# Mutating an antibody Fv against an immunity 8 family protein

The starting design is an antibody Fv modelled on an immunity 8 family protein from Betaproteobacteria. All structures and outcomes here are computational predictions, untested in the laboratory.

Target: MRAQLKEMYSLQIPEMLKDFRPEASRNFGISIRLMIGPEGADQSESFDILVCTPTWIQDRLREEGCIWGRHMLITQEYDYKLILQSLSAYISSCTGKDWDEVANKVARIAAWEFEDYRPLN

Starting design: VH: QVQLPESGPRLVKPSETLSLTCSVSGESIDGRFYSWTWIRQHPGKGLEWIGNIWRYFLTTYSPSLKTRLTISIDTSKNQFYLRLNSATAADTAVYYCARKNQRGHAIRDYHSGMDVWGQGTTVTVSS VL: DIVMTQSPLSLPVTPGEPASISCRSSQSLRRHKHHERLDWYLQKPGQSPQLLIYLASHRASGVPDRFSGSGSGTYFTLKISRVEAEDVGVYYCMQGFMAPYTFGQGTKVEIK

This is the structural model for those sequences.
């Protein structure tokens, strides 16, 4: 079983990510929702990643003192093709015997919606 | 049980800053896949979304308020804040804080929406 | 911004009878094949709003099964199969598809 990126969007941004132009291409931070599921299947689950720049991180550090670096993709500037290529490359390398194994590998880079999830009875 | 009481001055003078606090109890404010939301309701009117704050201090603001609005979070106090500069009588409203579930799934059943609300606090902007 | 339009704006009801409220969006609220990002909220007199329905058709925890939501794309309906006196208040639809999140005008449900 192999992970496949099905869709990529942000709840912060009204336009398509391919058409998005941040006010400062070298100073932004956006939450991107990745819909990822098994290759060849319709199912997908959500994984969230922060895509941000070093300048954005520096600004947050001045305000917060420290920040946790988990689930970040750090890029020099907003480049949709590079972001998509980088995410797709890692996601397609995630394989395993079942979806939970695959999703746990994806969860190394992006916050999985079912990480530590307890289903209702 | 999660609760979101709002607090702050009930009377604000014109041109001053409207400042409100939402205290989160019963869970950590830095929980995954939640955003923390401010909503207001003018006298006799409907609900208006003001803005929210996400993990990593990401903010999204209503365009009509963006130039005067700051939403911030203090994870050590488990609180988030509304600051609205240059208040006018048009800012008179009941202000609510709410937790928005951002956990999305294409196929599986799960929870979403603003599932926890504060009791609301009335702010009057008047001389 | 996505405009949400509710109808009717005022709905007098008789207890025990069904009620229906519609909500239209200025654009589709579907981001993937299975999700309409539309919520319904009830604000009872003197109370904070409460979530009734999320993702167009899912009842929130503790919401009675006489409440049901349906719809897709740009047109959505909230139905109450048998109205009770406690169901009075103002009903709002809200799109959660993209910021800025926007509410309908509200529908005031009251006993005639």
């Amino acid at each position: 079983m192999r992970a496949q990126l099905k869709e990529m969007y942000s709840l912060q941004i009204p336009e398509m990510l391919k058409d998005f132009r941040p006010e400062a291409s070298r100073n932004f931070g956006i939450s991107i929702r990745l819909m990822i599921g098994p290759e060849g299947a319709d199912q997908s689950e959500s994984f969230d990643i922060l895509v941000c720049t070093p300048t954005w991180i520096q600004d947050r550090l001045r305000e917060e003192g420290c920040i946790w670096g988990r689930h970040m993709l750090i890029t020099q500037e907003y480049d949709y093709k590079l972001i998509l290529q980088s995410l797709s490359a890692y996601i397609s390398s995630c394989t395993g015997k079942d979806w939970d194994e695959v999703a746990n590998k994806v969860a190394r880079i992006a916050a999985w919606e079912f990480e530590d999830y307890r289903p209702l009875n | 049980q999660v609760q979101l009481p709002e607090s702050g001055p009930r009377l604000v003078k014109p041109s001053e800053t409207l400042s409100l606090t939402c205290s989160v109890s019963g869970e950590s404010i830095d929980g995954r896949f939640y955003s923390w939301t401010w909503i207001r309701q003018h006298p006799g009117k409907g609900l208006e979304w003001i803005g929210n704050i996400w993990r990593y201090f990401l903010t999204t603001y209503s365009p009509s308020l963006k130039t005067r609005l700051t939403i911030s979070i203090d994870t050590s106090k488990n609180q988030f804040y509304l600051r609205l500069n240059s208040a006018t009588a048009a800012d008179t409203a009941v202000y609510y804080c709410a937790r928005k579930n951002q956990r999305g799934h294409a196929i599986r059943d799960y929870h979403s929406g603003m599932d926890v609300w504060g009791q609301g606090t009335t702010v009057t902007v008047s001389s | 911004d996505i405009v949400m339009t509710q109808s009717p704006l005022s709905l007098p009801v008789t207890p025990g009878e069904p009620a229906s409220i519609s909500c239209r969006s200025s654009q589709s609220l579907r981001r993937h094949k299975h999700h309409e990002r539309l919520d319904w909220y009830l604000q009872k007199p003197g109370q904070s709003p409460q979530l009734l329905i999320y993702l167009a058709s899912h009842r929130a925890s503790g919401v009675p099964d006489r409440f049901s939501g349906s719809g897709s794309g740009t047109y959505f309906t909230l139905k109450i199969s048998r109205v009770e006196a406690e169901d009075v208040g103002v009903y709002y639809c809200m799109q959660g598809f993209m910021a800025p999140y926007t509410f309908g005008q509200g529908t005031k449900v009251e006993i005639k």

Residues are numbered sequentially along each chain, without an antibody numbering scheme. Heavy-chain CDR-H2 rests against target Leu11, Gln12, Ser31, Leu50 and Trp56. CDR-H3 runs along target Gln43 to Ser46 and reaches Glu113 and Phe114, with CDR-H1 alongside. Light-chain CDR-L1 meets target Glu7, Tyr9 and Asp42, and CDR-L3 touches target Pro14. Each variant is built on, and compared with, the best so far, called the working design.

## Light-chain His32 to Val, Lys33 to Ser and Gly96 to Asp

Light-chain His32 hydrogen-bonds to target Glu7, Lys33 forms a salt bridge with target Asp42, and Gly96 has no stable contact. The variant ranks better and becomes the working design.

Val32 packs against target Lys6 and Glu7, bonding to the latter through its backbone. Ser33 hydrogen-bonds to target Ser44 and the Asp42 backbone, while Asp96 stays off the target. Shorter side chains may let CDR-L1 sit closer, though no mutation is isolated.

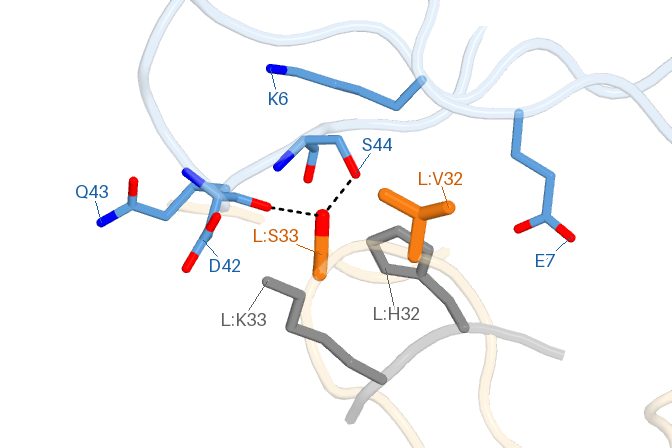
Light-chain His32 to Val and Lys33 to Ser, with old side chains gray, new ones orange, and target residues including Glu7, Asp42 and Ser44 blue. Here and below, any dashes link polar atoms that lie close in one sampled model; the text goes by what most predictions agree on, which may be fewer bonds.

## Heavy-chain Arg103 to His and light-chain Tyr101 to Arg

Heavy-chain Arg103 lies against target Tyr117 and hydrogen-bonds to the Glu113 backbone. Light-chain Tyr101 bonds to the backbone of target Leu11. This pair comes out behind in the prediction and is dropped.

His103 only grazes target Arg33 and Glu113, and Arg101 hardly reaches target Leu11. Losing either backbone bond could contribute.

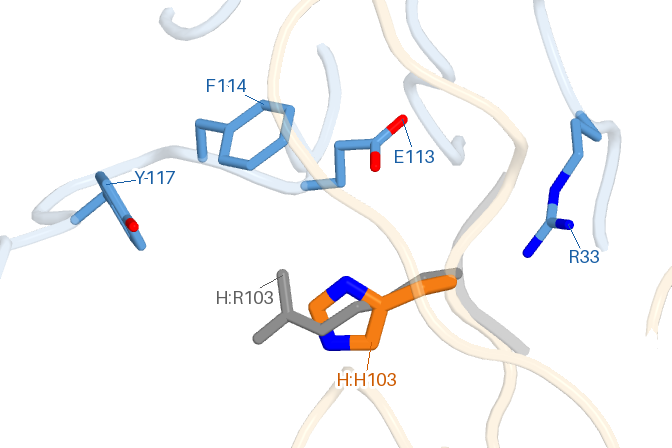
Heavy-chain Arg103 to His near target Arg33, Glu113 and Tyr117.

## Heavy-chain Arg103 to Tyr, Gly104 to Ile and Arg108 to Asn

Beside heavy-chain Arg103, the Gly104 backbone bonds to target Ser46 and Glu113. Heavy-chain Arg108 forms salt bridges with target Glu45 and Asp100. The variant scores below the working design and is discarded.

No reliable pose emerges, so new contacts cannot be read. Removing positive charge beside an acidic surface is one possible cause.

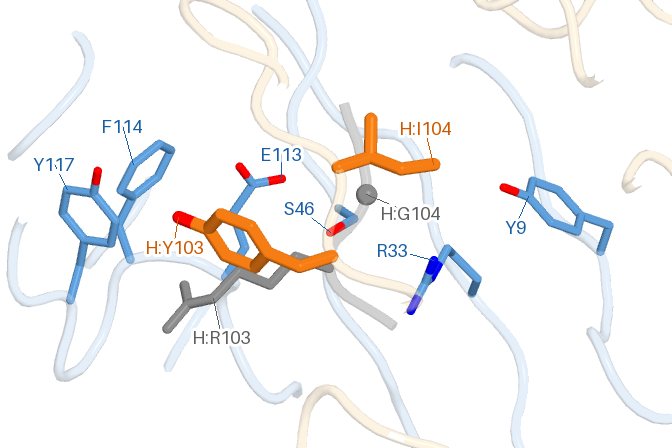
Heavy-chain Arg103 to Tyr and Gly104 to Ile with target Arg33, Ser46 and Glu113.

## Heavy-chain His105 to Asn and Ile107 to Pro

Heavy-chain His105 now only brushes target Met35, Ser44, Glu45 and Glu113. Ile107 packs against target Gln43, Glu45 and Trp99, with a backbone bond to Glu45. The prediction puts this variant ahead, and both mutations are kept.

Asn105 just touches target Glu113, and Pro107 has no lasting contact, so contacts do not explain the gain. Proline may help by stiffening CDR-H3.

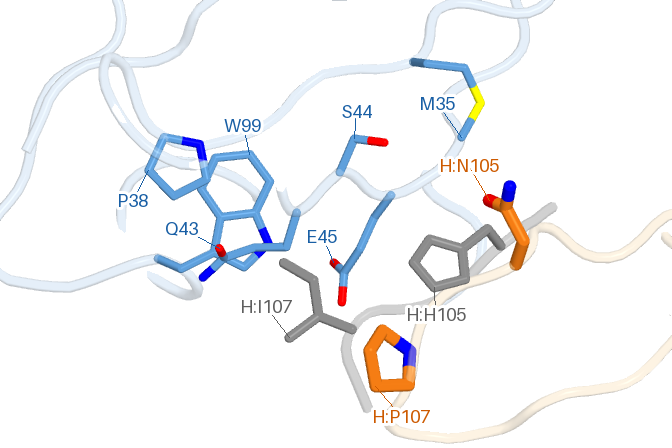
Heavy-chain His105 to Asn and Ile107 to Pro near target Gln43, Ser44 and Glu45.

## Heavy-chain Arg32 to Gln, Phe57 to Met and Arg103 to Ile

In the working design, heavy-chain Arg32 bonds to the target Trp112 backbone, Phe57 rests on target Glu64, and Arg103 on target Tyr117. The variant ranks far worse and is set aside.

The pose shifts: Gln32 loses contact, Met57 scarcely meets target Glu64, and Ile103 packs on target Glu113. Disturbing several separate contact points together may unseat the heavy chain.

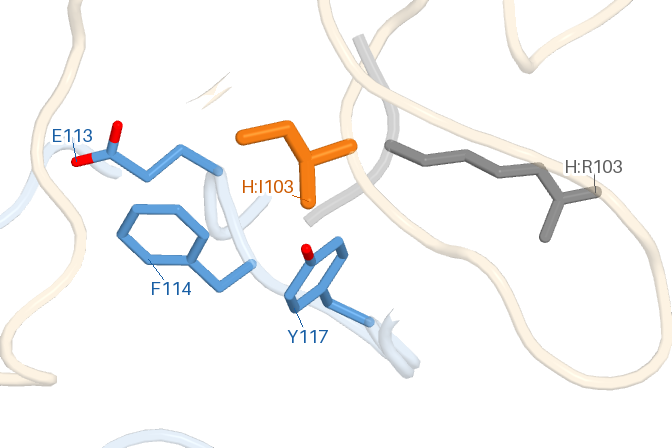
Heavy-chain Arg103 to Ile near target Glu113 and Tyr117, with the old binder laid onto the new pose.

## Heavy-chain Phe57 to Tyr and light-chain Arg31 to Gly

Heavy-chain Phe57 touches the target helix at Glu64. Light-chain Arg31 packs on target Tyr9 and forms a salt bridge with Glu7. The pair scores far below the working design and is not kept.

The model finds no dependable pose. Glycine removes both charge and packing, a plausible cause, although the added tyrosine hydroxyl could also matter.

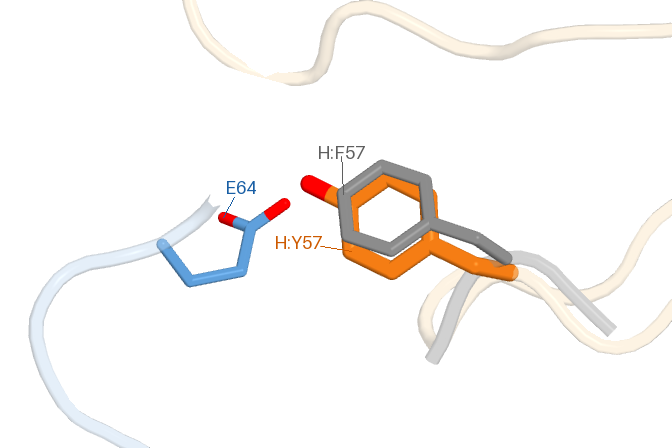
Heavy-chain Phe57 to Tyr beside target Glu64, with the variant laid onto the earlier design's pose.

## Heavy-chain Arg103 to Leu and Asp109 to Glu

Heavy-chain Arg103 and Asp109 both touch target Tyr117, with Asp109 hydrogen-bonding to it and also packing on target Phe114. This variant comes out behind, leaving the working design unchanged.

Leu103 packs against target Glu113, Tyr117 and Leu120, and Glu109 keeps the aspartate's contacts. Extra packing may not compensate for lost positive charge near target Glu113, a loss common to every replacement of Arg103 tried.

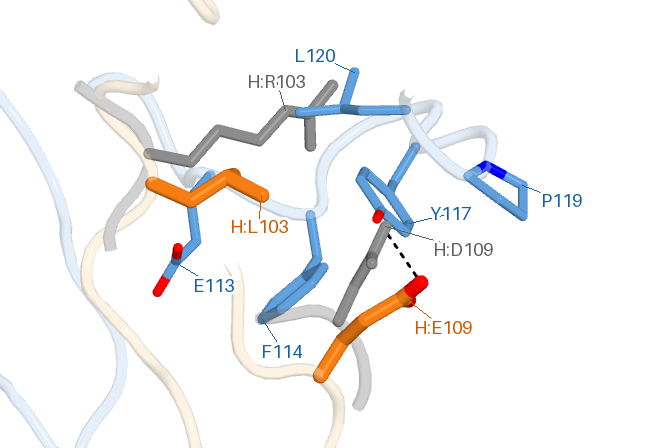
Heavy-chain Arg103 to Leu and Asp109 to Glu with target Glu113, Phe114, Tyr117 and Leu120.

## Heavy-chain Ala106 to Pro, light-chain Arg31 to Lys and Tyr101 to Pro

Heavy-chain Ala106 sits against target Glu45 and Phe114. Light-chain Arg31 engages target Glu7 and Tyr9, and Tyr101 bonds to the target Leu11 backbone. The combination ranks far worse and is dropped.

Its placement is too uncertain to assign contacts. Either proline could distort its loop, and lysine keeps arginine's charge but lacks its flat guanidinium group.

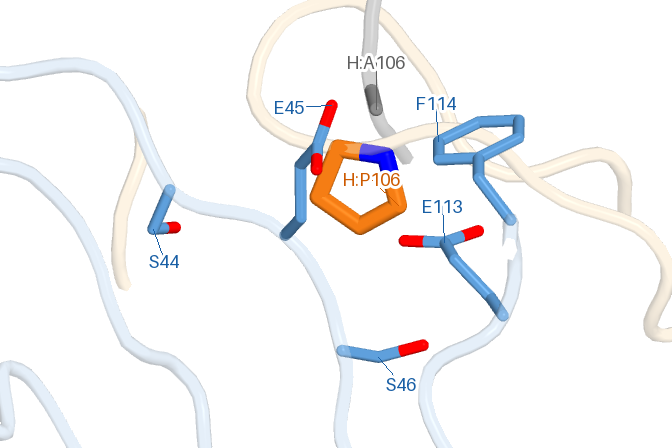
Heavy-chain Ala106 to Pro near target Glu45 and Phe114, with the variant laid onto the earlier design's pose.

## Heavy-chain Phe33 to Ser and Thr60 to Asp

Heavy-chain Phe33 packs on target Glu113, and Thr60 on target Gln12. The prediction places the variant behind, so both original residues stay.

Asp60 gains a hydrogen bond to target Gln12, but Ser33 makes no steady contact, and the salt bridge from light-chain Arg31 to target Glu7 disappears. Losing the aromatic ring may outweigh the new bond.

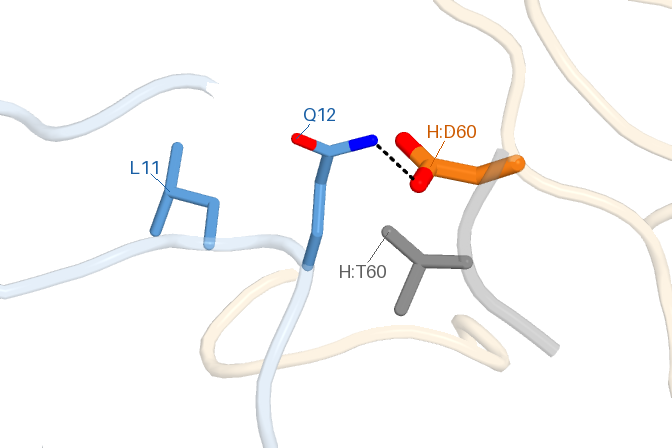
Heavy-chain Thr60 to Asp beside target Leu11 and Gln12.

## Heavy-chain Arg108 to Pro

Heavy-chain Arg108 pairs with target Glu45 and Asp100 and lies against Phe114. This single mutation scores below the working design and is discarded.

Pro108 does not engage the target, and the heavy-chain Gly104 backbone loses its bond to target Glu113. Lost salt bridges probably contribute, consistent with the variant containing Asn108, though proline may also bend the loop.

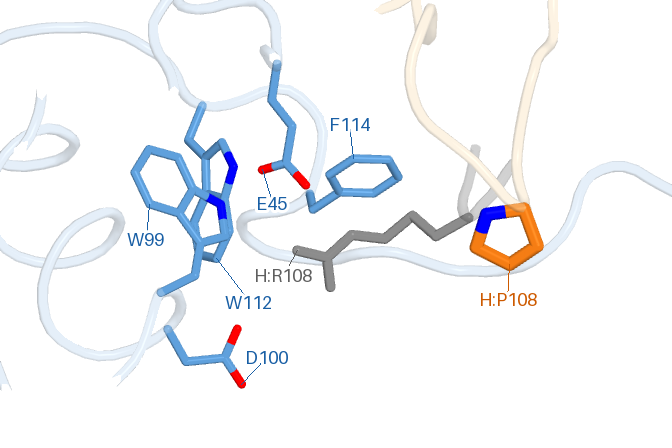
Heavy-chain Arg108 to Pro with target Glu45, Asp100 and Phe114.

## Light-chain Ala99 to Val

Light-chain Ala99 makes only glancing contact with target Gln12 and Pro14. Valine ranks better and is carried forward.

It packs against target Gln12, Ile13 and Pro14, suggesting that its extra methyl groups fill spare room beside this loop. The gain comes despite light-chain Tyr101 losing its bond to target Leu11.

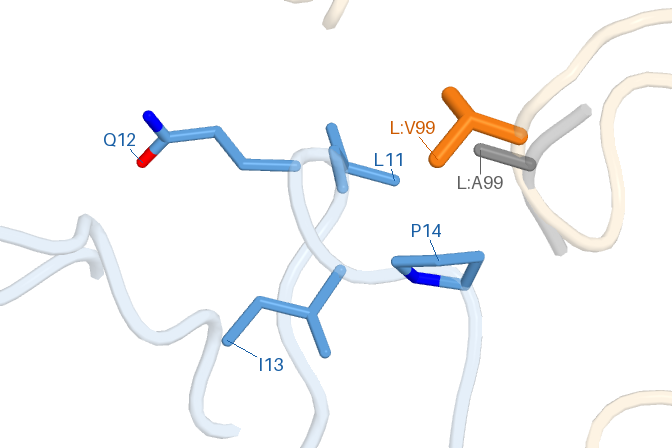
Light-chain Ala99 to Val against target Gln12, Ile13 and Pro14.

## Heavy-chain Arg32 to Phe, Thr60 to Ala and Gln102 to Thr

Heavy-chain Arg32 bonds to the target Trp112 backbone, Thr60 touches target Gln12, and the Gln102 backbone bonds to target Arg33. The variant comes out ahead and replaces the working design.

Phe32 packs on target Ala111, Ala60 barely reaches target Gln12, and Thr102 retains the backbone bond. The ring may offer nonpolar contact that Gln32 could not, but the credit cannot be divided.

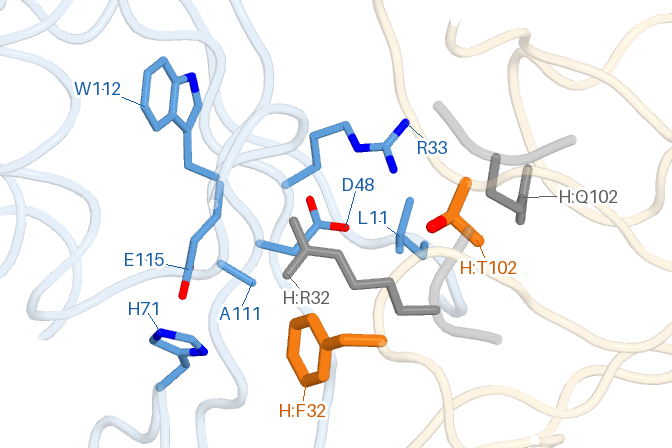
Heavy-chain Arg32 to Phe and Gln102 to Thr near target Arg33, Ala111 and Trp112.

## Heavy-chain Gly104 to Thr and light-chain Met98 to Arg

Heavy-chain Gly104 makes a backbone bond to target Glu113, and light-chain Met98 lies on target Pro14. The pair scores above the working design and is adopted.

Thr104 keeps that bond, packs on target Met35 and hydrogen-bonds to target Arg33 and Ser46. Arg98 still covers target Pro14. A small hydroxyl side chain plausibly suits this polar site better than the isoleucine tried earlier, although neither is tested alone.

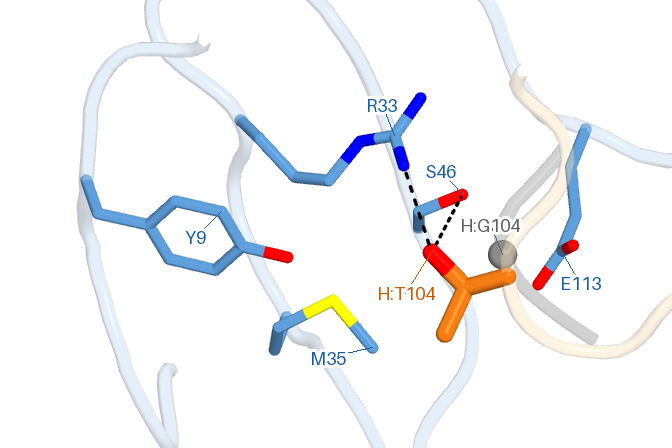
Heavy-chain Gly104 to Thr among target Arg33, Met35, Ser46 and Glu113.

## Heavy-chain Ser35 to Leu and Trp54 to Asn

Heavy-chain Ser35 has no stable contact, while Trp54 packs against target Leu11 and Gln12. The variant ranks better, and both mutations are retained.

Leu35 takes over that packing, and Asn54 hydrogen-bonds to target Gln12 and Ser31. Heavy-chain Phe33 also gains contact with target Arg33, Ser46 and Phe47. The mutations may cooperate, with the smaller asparagine making room for leucine.

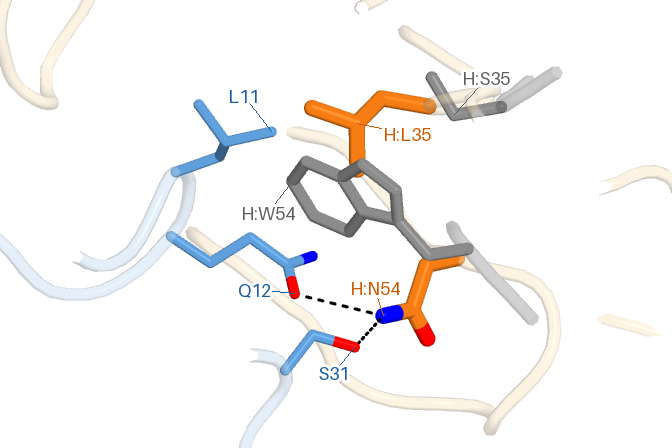
Heavy-chain Ser35 to Leu and Trp54 to Asn with target Leu11, Gln12 and Ser31.

## The resulting design

This variant is the best overall, ranking far better than the start, with a confidently predicted interface.

Final design: VH: QVQLPESGPRLVKPSETLSLTCSVSGESIDGFFYLWTWIRQHPGKGLEWIGNINRYFLTAYSPSLKTRLTISIDTSKNQFYLRLNSATAADTAVYYCARKNTRTNAPRDYHSGMDVWGQGTTVTVSS VL: DIVMTQSPLSLPVTPGEPASISCRSSQSLRRVSHHERLDWYLQKPGQSPQLLIYLASHRASGVPDRFSGSGSGTYFTLKISRVEAEDVGVYYCMQDFRVPYTFGQGTKVEIK

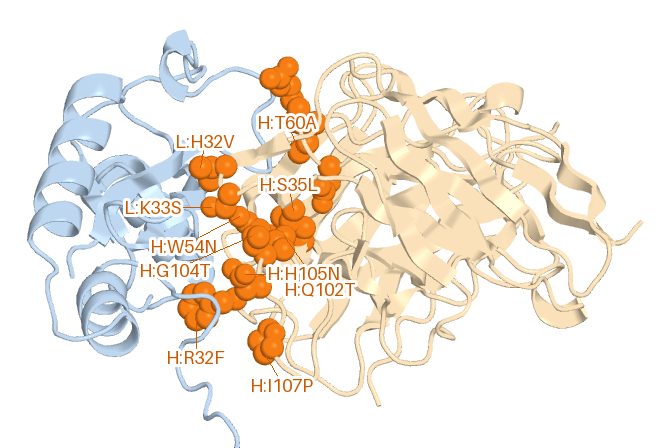
The whole final complex, with the target pale blue, the binder pale orange, and side chains that differ from the start as orange spheres.

## What the predictions favor

Along target Leu11 to Pro14, the predictions favor aliphatic packing from light-chain Val99, the only gain isolated, and heavy-chain Leu35. Heavy-chain Asn54 supplies hydrogen bonds to target Gln12 and Ser31.

Around target Ala111, they favor aromatic rings at heavy-chain 32 and 33. Target Arg33, Ser46 and Glu113 suit the small polar side chains of heavy-chain Thr102, Thr104 and Asn105, with Pro107 against target Phe114 and Tyr117. In CDR-L1, light-chain Arg31 and Val32 engage target Glu7, while Ser33 bonds to target Asp42 and Ser44.

The predictions argue against proline at heavy-chain 108, although Arg108 makes no evident contact in the final model. They also discourage replacing heavy-chain Phe33, Phe57 or Arg103, or light-chain Arg31 or Tyr101. Every variant altering these falls behind, but each carries other mutations too, so individual roles remain inferred.